Designing an antibody Fv against Neoleukin-2/15

The target is Neoleukin-2/15: GSHMPKKKIQLHAEHALYDALMILNIVKTNSPPAEEKLEDYAFNFELILEEIARLFESGDQKDEAEKAKRMKEWMKRIKTTASEDEQEEMANAIITILQSWIFS

The starting heavy and light chains, each numbered sequentially, are: VH: EVQLVESGGGLVKPGGSLRLSCAASGFTKLNIYINWVRQAPGKGLEWVGRIRYSRKYYPTDYAAPVKGRFTISRDDSKNTLYLQMNSLKSEDTAVYYCTTLELDDPDDELEDYWGQGTLVTVSS VL: QSVLTQPPSVSGAPGQRVTISCTGSSSGKFILYVLYWYQQLPGTAPKLIIYGESNYLSGVPDRFSASKSGPSASLAITGLQAEDEADYYCQSFWLTQLFQQVFGTGTKVTVL

Predicted structure:
């Protein structure tokens, strides 16, 4: 659809990127302040991605909505994935997609 | 509708401390950042820091010149944010604003909100 | 460390066009930034007029426009009017190492 709420998507993506970067920093340093803070960042990230998906669907942008849904799943796996290579690959994909939404 | 009102500014000596308040009402609490921005008399705008409203923890970020000296916090029972300023220097003299963008505007319009500002003067 | 440089002042007669540049430092750390423009009328708090590259807030006249090319951005005001006399600031959001927000140095627009 031609009536996509780009303003809201941009701001939501900025907030999601912050949460993603905080999560990745906690995971990479292995010295998180607390497990509860990690869960709070993850909760916020997932909530924001659900709203982004809804906004893309309302604008008939199914491919972008699917990206948002996949990023939710990737973040869940980053929290529990043992492989550093998998974490980095998914993290880079998340950052790249969010950047594309912020600058579109 | 979000409303922001700053208070607590005043005159303080170098090395002293001061606590600013930002009374915030009407926001939905979903992923809202509230920023502190300052403006020295006759000078430009300078970002100071921000706090994110979230469900349980409130991440904060600070500009380099104030990191370690300033702390942003909130009191949910009063819908108020605070800027605790320690080890004040003359270069901290400025009008301090709290400001935000409303993310969940019912009309799908973004609105920015600024308080009127509160003056902090650091002078011996 | 990062600076967004604006001309200190620009001026124009009513009806003319003025432009305000906003240029980032030559640092290679401009990986991510979001560009915002603010208007500050004398004695008042700033007001956001444009966010991103093309999203105008409600009530902003269509004679205001913004563009971006690499590390540089520009705000143009066509059909300049007396009420446009104000200070204007660009702002960038650094999303990499320090989560810093940076305001430009500010530009005073004078209507002759």
């Amino acid at each position: 659809g031609s009536h996509m709420p780009k303003k809201k998507i941009q701001l939501h993506a900025e907030h999601a990127l912050y949460d993603a970067l905080m999560i990745l920093n906690i995971v990479k340093t292995n010295s998180p302040p607390a497990e509860e803070k990690l869960e709070d960042y993850a909760f916020n990230f997932e909530l924001i991605l659900e709203e982004i998906a809804r906004l893309f669907e309302s604008g008939d942008q199914k491919d972008e909505a699917e990206k948002a849904k996949r990023m939710k799943e990737w973040m869940k796996r980053i929290k529990t994935t043992a492989s550093e290579d998998e974490q980095e690959e998914m993290a880079n994909a998340i950052i790249t997609i969010l950047q594309s939404w912020i600058f579109s | 509708e979000v409303q922001l009102v700053e208070s607590g500014g005043g005159l303080v000596k170098p090395g002293g401390s001061l606590r600013l308040s930002c009374a915030a009402s009407g926001f939905t609490k979903l992923n809202i950042y509230i920023n502190w921005v300052r403006q020295a008399p006759g000078k430009g705008l300078e970002w100071v820091g921000r706090i994110r409203y979230s469900r349980k923890y409130y991440p904060t970020d600070y500009a380099a010149p104030v990191k370690g000296r300033f702390t942003i916090s909130r009191d949910d029972s009063k819908n108020t944010l605070y800027l605790q300023m320690n080890s004040l220097k003359s270069e901290d003299t400025a009008v301090y604003y709290c400001t935000t963008l409303e993310l969940d505007d019912p009309d799908d319009e973004l609105e920015d909100y600024w308080g009127q500002g509160t003056l902090v003067t650091v002078s011996s | 460390q990062s600076v967004l440089t604006q001309p200190p002042s620009v001026s124009g007669a009513p009806g003319q066009r003025v432009t305000i540049s906003c240029t980032g430092s030559s640092s290679g750390k401009f990986i991510l930034y979001v560009l915002y423009w603010y208007q500050q009328l004398p004695g008042t708090a700033p007001k956001l007029i444009i966010y991103g590259e093309s999203n105008y807030l409600s009530g902003v006249p269509d004679r205001f426009s913004a563009s971006k090319s690499g590390p540089s951005a520009s705000l143009a005001i066509t059909g300049l009017q007396a009420e446009d006399e104000a200070d204007y600031y660009c702002q960038s959001f650094w999303l990499t190492q320090l989560f810093q927000q940076v305001f430009g140095t500010g530009t005073k627009v004078t209507v002759l």

All structures here are predicted, and every verdict on binding is computed from them rather than measured.

The heavy Arg52Lys variant, set against the starting template, is predicted to be a far weaker binder. Heavy Arg52, in CDR-H2, forms a salt bridge with target Asp19 and rests against target Asn44. Lysine keeps the charge but lacks the broad guanidinium group. The variant cannot be placed reliably on the target, so the result may reflect a fragile starting complex as much as any need for arginine.

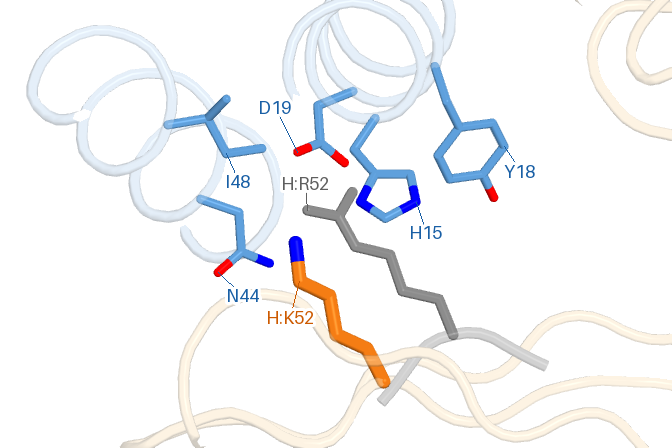
Heavy Arg52Lys near target Asp19 and Asn44, with the old side chain in gray, the new one in orange and target residues in blue. Dashes in these pictures mark polar contacts in a single prediction; the discussion ignores those that don't recur across predictions.

For the heavy Lys56Phe/Tyr57Arg variant, the predicted strength of binding grows, and it becomes the template. Both original CDR-H2 residues engage target Glu36 and Asp40. Afterward, heavy Phe56 lies against target Phe43, while heavy Arg57 forms a salt bridge with target Asp40. Light Tyr33 and Phe93 also reach target Leu21. Pairing ring with ring and base with acid plausibly helps, though neither mutation can be credited alone.

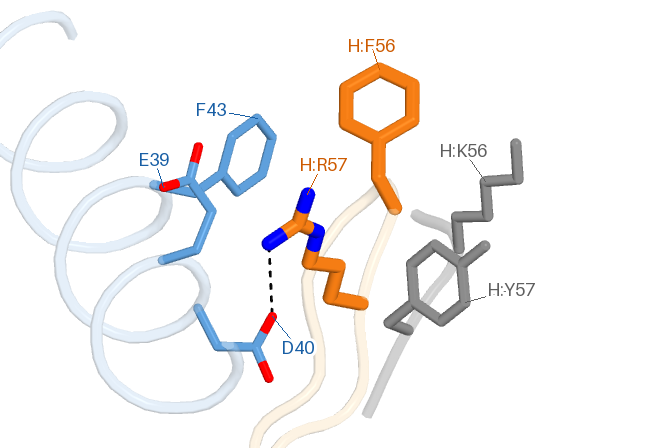
Heavy Lys56Phe/Tyr57Arg beside target Glu39, Asp40 and Phe43, with the old binder laid onto the new pose.

Once heavy Ser54Val/light Leu32Lys is made, the binder is expected to grip the target much more loosely than the template does. Both positions start at the fringe of the interface. Heavy Val54 gains packing against target Asn44, and light Lys32, like the leucine, only grazes target Gln99 and Phe103. Other light chain contacts with target Gln10, Leu21 and Phe103 disappear, but the local changes do not explain so large a loss.

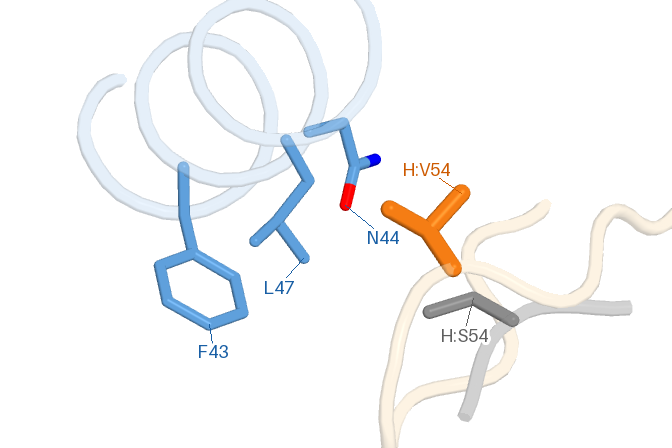
Heavy Ser54Val beside target Phe43, Asn44 and Leu47.

If heavy Asp108Leu/light Val34Lys is introduced, the computed verdict is severe impairment, and no trustworthy complex emerges. In the template, heavy Asp108 of CDR-H3 hydrogen bonds to the backbone of target Lys6, Lys7 and Lys8, at the start of a helix. Aspartate suits the exposed amide groups of such a site, whereas leucine cannot bond to them. Light Val34, which touches target Glu14, also becomes long and charged. Either change could be responsible.

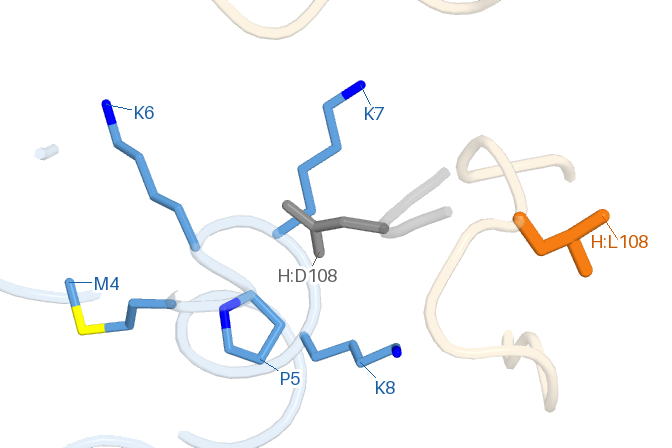
Heavy Asp108Leu near target Met4 through Lys8, with the variant laid onto the earlier design's pose.

With light Phe99Val, the binder holds the target more firmly in the prediction, and the mutation is carried forward. The CDR-L3 phenylalanine contacts target Tyr18 and Met22. Valine keeps both, adds target Leu21 and makes a backbone hydrogen bond to target Tyr18. Meanwhile heavy Phe56 moves from target Phe43 to Asn44, Leu47 and Ile48. The smaller hydrophobic side chain probably lets the binder settle more snugly against the helices.

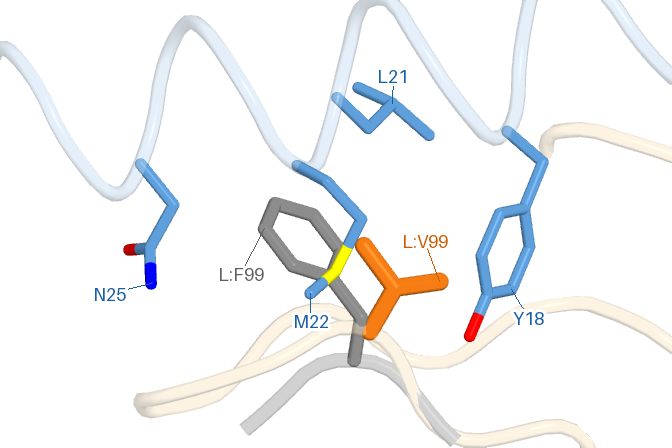
Light Phe99Val among target Tyr18, Leu21, Met22 and Asn25.

The light Ser54Thr/Phe93Leu variant is predicted to be roughly equivalent to the template, which stays as it is. Light residue 54, in CDR-L2, only brushes target Ser104 in either form. In CDR-L3, light Leu93 retains the phenylalanine's contact with target Tyr18 but gives up target Glu14. A nonpolar side chain against the tyrosine may be enough here.

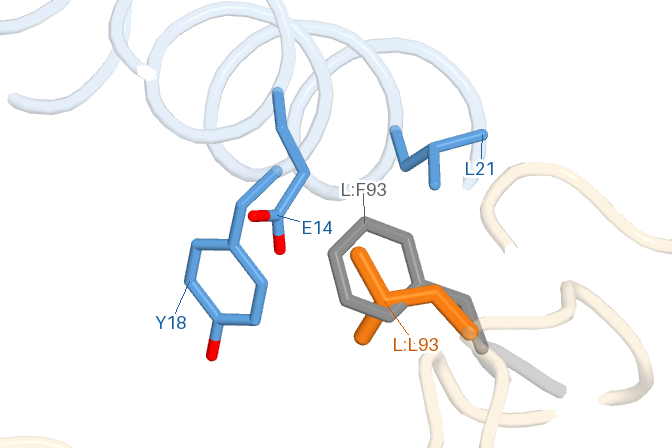
Light Phe93Leu beside target Glu14, Tyr18 and Leu21.

For the heavy Arg57Phe/Leu103Asp variant, the modelled strength of binding shrinks. Heavy Phe57 still touches target Asp40, but the arginine's salt bridge to it is gone, as are contacts with target Phe43 and Asn44. Neighboring heavy Phe56 loses target Asn44 and Ile48. In CDR-H3, heavy Asp103 keeps only target Lys8 where leucine also met Lys7, and it forms no salt bridge with either. Poorer packing in one or both loops is a likely cause.

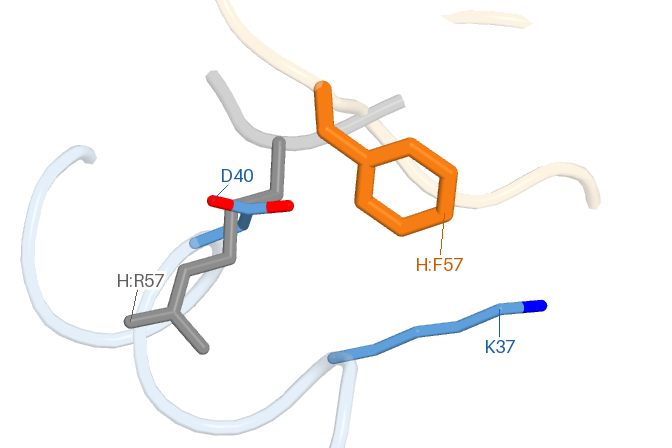
Heavy Arg57Phe near target Lys37 and Asp40, with the old binder laid onto the new pose.

Once heavy Arg50Tyr/Phe56Leu is made, the predicted grip is looser than the template's. Heavy Tyr50 preserves the packing on target Tyr18 and adds a hydrogen bond to target Tyr41, but heavy Asp61 loses contacts with those same tyrosines. Heavy Leu56 leaves the patch of target Asn44, Leu47 and Ile48 and merely skims Phe43. Leucine may be too small to fill the phenylalanine's place, although the pairing leaves that uncertain.

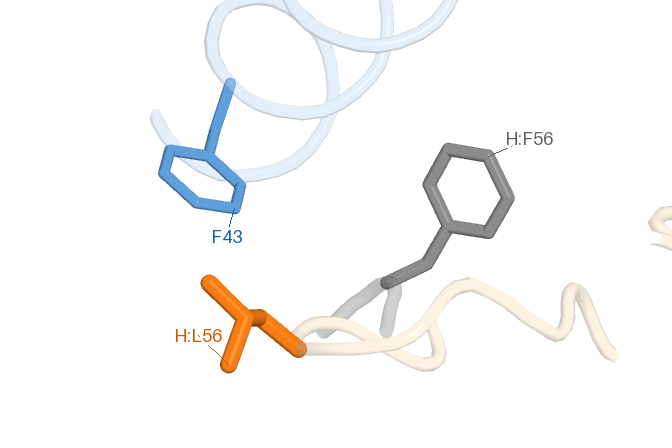
Heavy Phe56Leu near target Phe43, with the old binder laid onto the new pose.

If light Leu95Asn is introduced, the computed verdict is improvement, and this variant becomes the template. The CDR-L3 leucine simply rests against target Asn25, whereas asparagine hydrogen bonds to it. Light Val34 also picks up target Ile102. The likely lesson is that a polar amide on the target is better served by a polar partner of similar size than by a hydrocarbon.

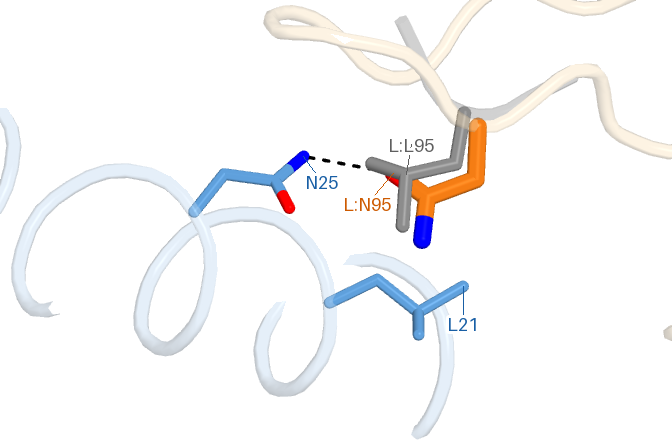
Light Leu95Asn beside target Leu21 and Asn25.

With light Tyr33Ile/Tyr51His, the binder is predicted to hold the target far less firmly. Light Tyr33, in CDR-L1, spans target Leu17, Leu21 and Ile95 and makes a backbone hydrogen bond to target Gln99. Isoleucine touches only target Leu17 and Gln99, without that bond. In the framework, light His51 still hydrogen bonds to target Glu14 but loses the tyrosine's packing on target Gln10, Leu11 and Glu14. The backbone bond from light Leu32 to target Gln99 also goes. The shorter side chains apparently cover too little surface.

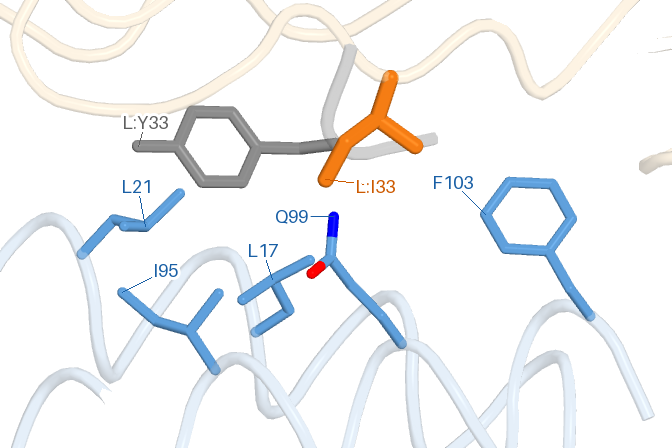
Light Tyr33Ile among target Leu17, Leu21, Ile95, Gln99 and Phe103.

The heavy Tyr53Asn/light Tyr33Phe variant is a weaker predicted binder than the template. Heavy residue 53 has no consistent target contact before or after. Light Phe33 keeps target Leu17 but turns from Leu21 and Ile95 toward Phe103, and the backbone bonds of light residues 32 and 33 to target Gln99 are lost. The tyrosine hydroxyl may help orient the ring, though an indirect effect of the heavy mutation remains possible.

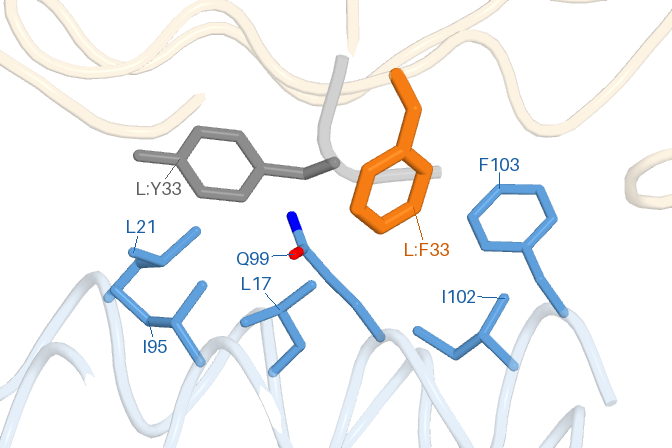
Light Tyr33Phe among target Leu17, Leu21, Ile95, Gln99, Ile102 and Phe103.

For the light Leu35Ile variant, the predicted strength of binding shrinks sharply. The CDR-L1 leucine lies against target Phe103, while isoleucine finds no lasting contact. Light Leu32 and Tyr33 again lose their backbone bonds to target Gln99, and light Tyr33 loses target Ile95. Since these side chains are isomers, shape is the probable issue: branching next to the backbone may unsettle the loop.

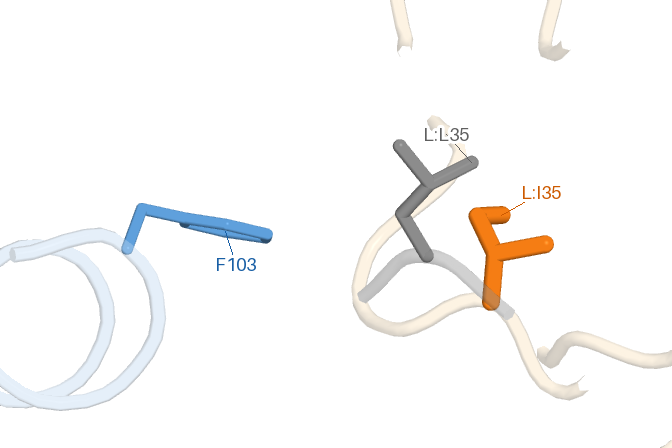
Light Leu35Ile beside target Phe103.

Once heavy Arg55Ala/Leu103Val is made, the binder is expected to grip the target more tightly, and both mutations enter the template. Heavy residue 55 stays peripheral, near target Phe43. Heavy Val103 keeps the leucine's contacts with target Lys7 and Lys8 and adds Leu11, suggesting that a compact hydrophobic group fits well, though its own share is unknown. The gain comes despite the loss of the salt bridge between heavy Arg57 and target Asp40, which therefore looks dispensable.

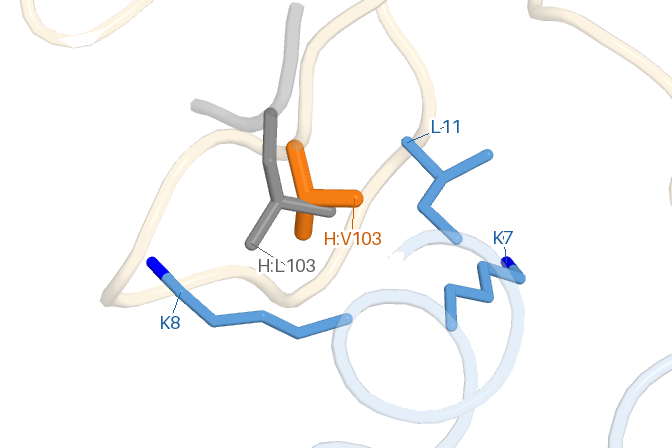
Heavy Leu103Val beside target Lys7, Lys8 and Leu11.

If light Leu35Phe/Tyr36Ser is introduced, the computed verdict is impairment. Neither new CDR-L1 residue keeps a stable contact with the target. Light Phe35 gives up the leucine's packing on target Phe103, and light Ser36 seems too short to replace the tyrosine, which both touches and hydrogen bonds to target Glu14. Light Leu32 also loses its bond to target Gln99, again suggesting a disturbed loop.

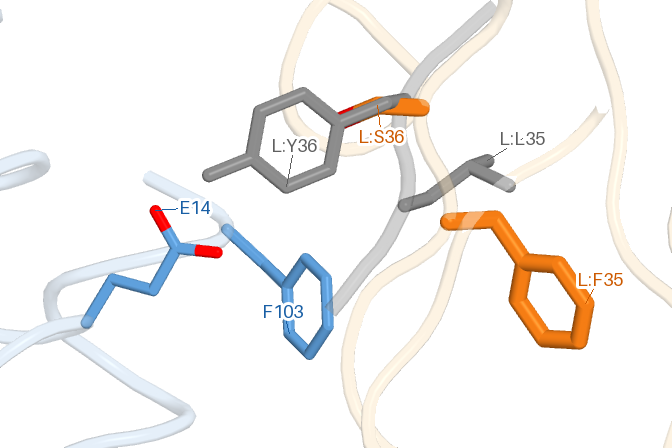
Light Leu35Phe/Tyr36Ser near target Glu14 and Phe103.

With heavy Arg52Lys/Glu109Tyr, the binder is predicted to hold the target about as firmly, so the template is retained. Heavy Lys52 maintains the salt bridge to target Asp19 while losing target Asn44. Heavy Tyr109 only grazes target Lys7, where glutamate formed a salt bridge. Recall that heavy Arg52Lys was very costly in the starting design. The interface may now have enough support elsewhere to absorb it, or the second mutation may compensate.

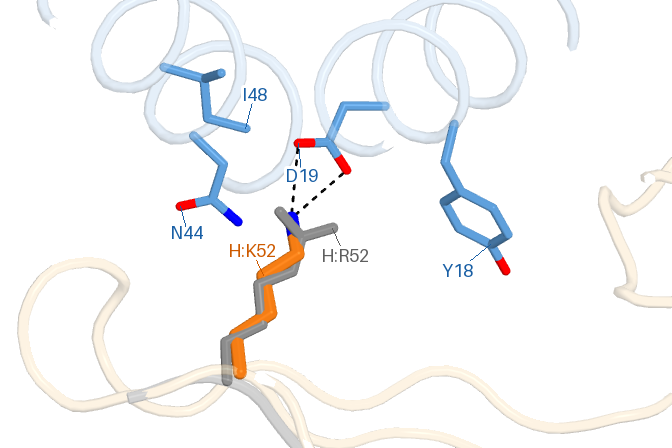
Heavy Arg52Lys among target Tyr18, Asp19, Asn44 and Ile48.

The heavy Phe56His/light Glu53Phe variant, set against the template, is a weaker binder in the model. Heavy His56 abandons target Asn44, Leu47 and Ile48 for Phe43. In CDR-L2, light Phe53 packs against target Phe103, which glutamate hardly reached, and heavy Arg57 regains its salt bridge, yet these gains fall short. The smaller, more polar histidine probably suits the largely hydrophobic patch less well.

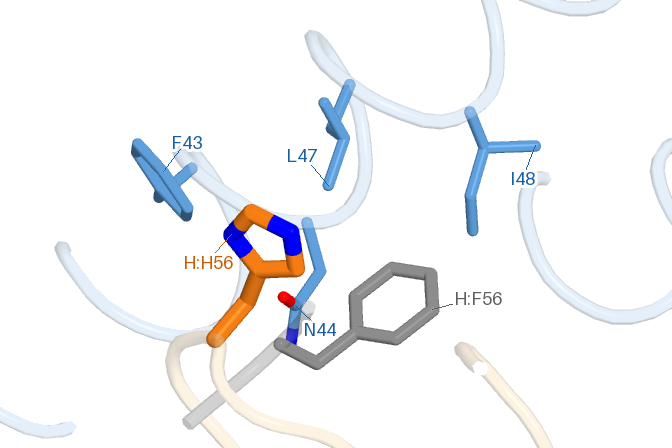
Heavy Phe56His beside target Phe43, Asn44, Leu47 and Ile48.

For the light Tyr36Phe variant, the predicted strength of binding persists, and the template is unchanged. The ring still lies against target Glu14, although its hydrogen bond to that residue is lost, along with the one from light Tyr51. Taken with the serine variant, this suggests that the ring matters more here than the hydroxyl.

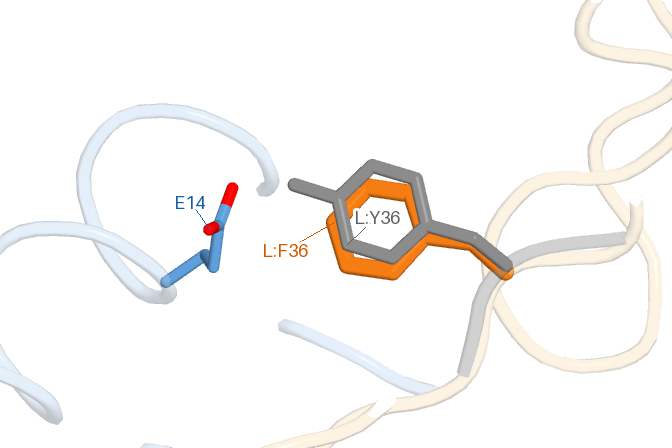
Light Tyr36Phe beside target Glu14.

The best design carries heavy Arg55Ala/Lys56Phe/Tyr57Arg/Leu103Val and light Leu95Asn/Phe99Val. It is predicted to bind far better than the starting design, with a confidently modelled interface.

Its sequences are: VH: EVQLVESGGGLVKPGGSLRLSCAASGFTKLNIYINWVRQAPGKGLEWVGRIRYSAFRYPTDYAAPVKGRFTISRDDSKNTLYLQMNSLKSEDTAVYYCTTLEVDDPDDELEDYWGQGTLVTVSS VL: QSVLTQPPSVSGAPGQRVTISCTGSSSGKFILYVLYWYQQLPGTAPKLIIYGESNYLSGVPDRFSASKSGPSASLAITGLQAEDEADYYCQSFWNTQLVQQVFGTGTKVTVL

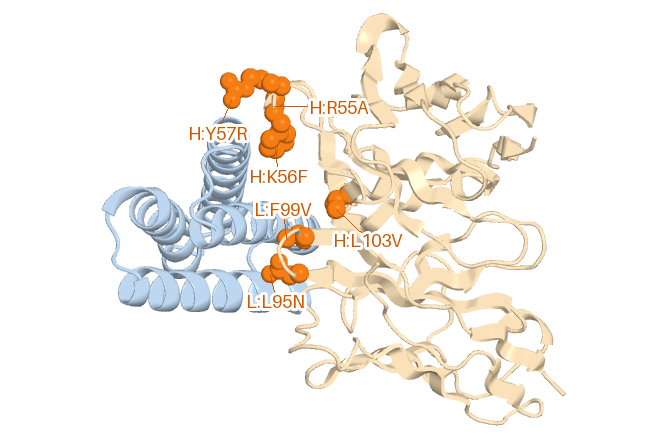
The whole final complex, with the target in pale blue, the binder in pale orange and side chains that differ from the start as orange spheres.

On the heavy chain, the predictions favor phenylalanine at 56 against target Asn44, Leu47 and Ile48, with arginine beside it at 57, and a positive charge at 52 for target Asp19. They favor a compact hydrophobic residue at heavy 103 against target Lys7, Lys8 and Leu11, and keeping heavy Asp108 on the backbone of target Lys6 through Lys8. Several of these preferences rest on paired mutations and remain tentative.

On the light chain, they favor valine at 99 against target Tyr18, Leu21 and Met22, and asparagine at 95 to bond with target Asn25. Light Tyr33 should stay against target Leu17, Leu21 and Ile95, and light Leu35 against target Phe103. Around target Glu14, they favor keeping light Tyr51 and an aromatic ring at light 36.

The changes to avoid are those that pull CDR-L1 off target Gln99, move heavy residue 56 off its patch, or bring lysine to light 32 or 34, although those lysines appear only alongside other mutations. Individual salt bridges and side-chain hydrogen bonds can sometimes be spared. Above all, the predictions favor side chains whose shape fits closely against the target's helices.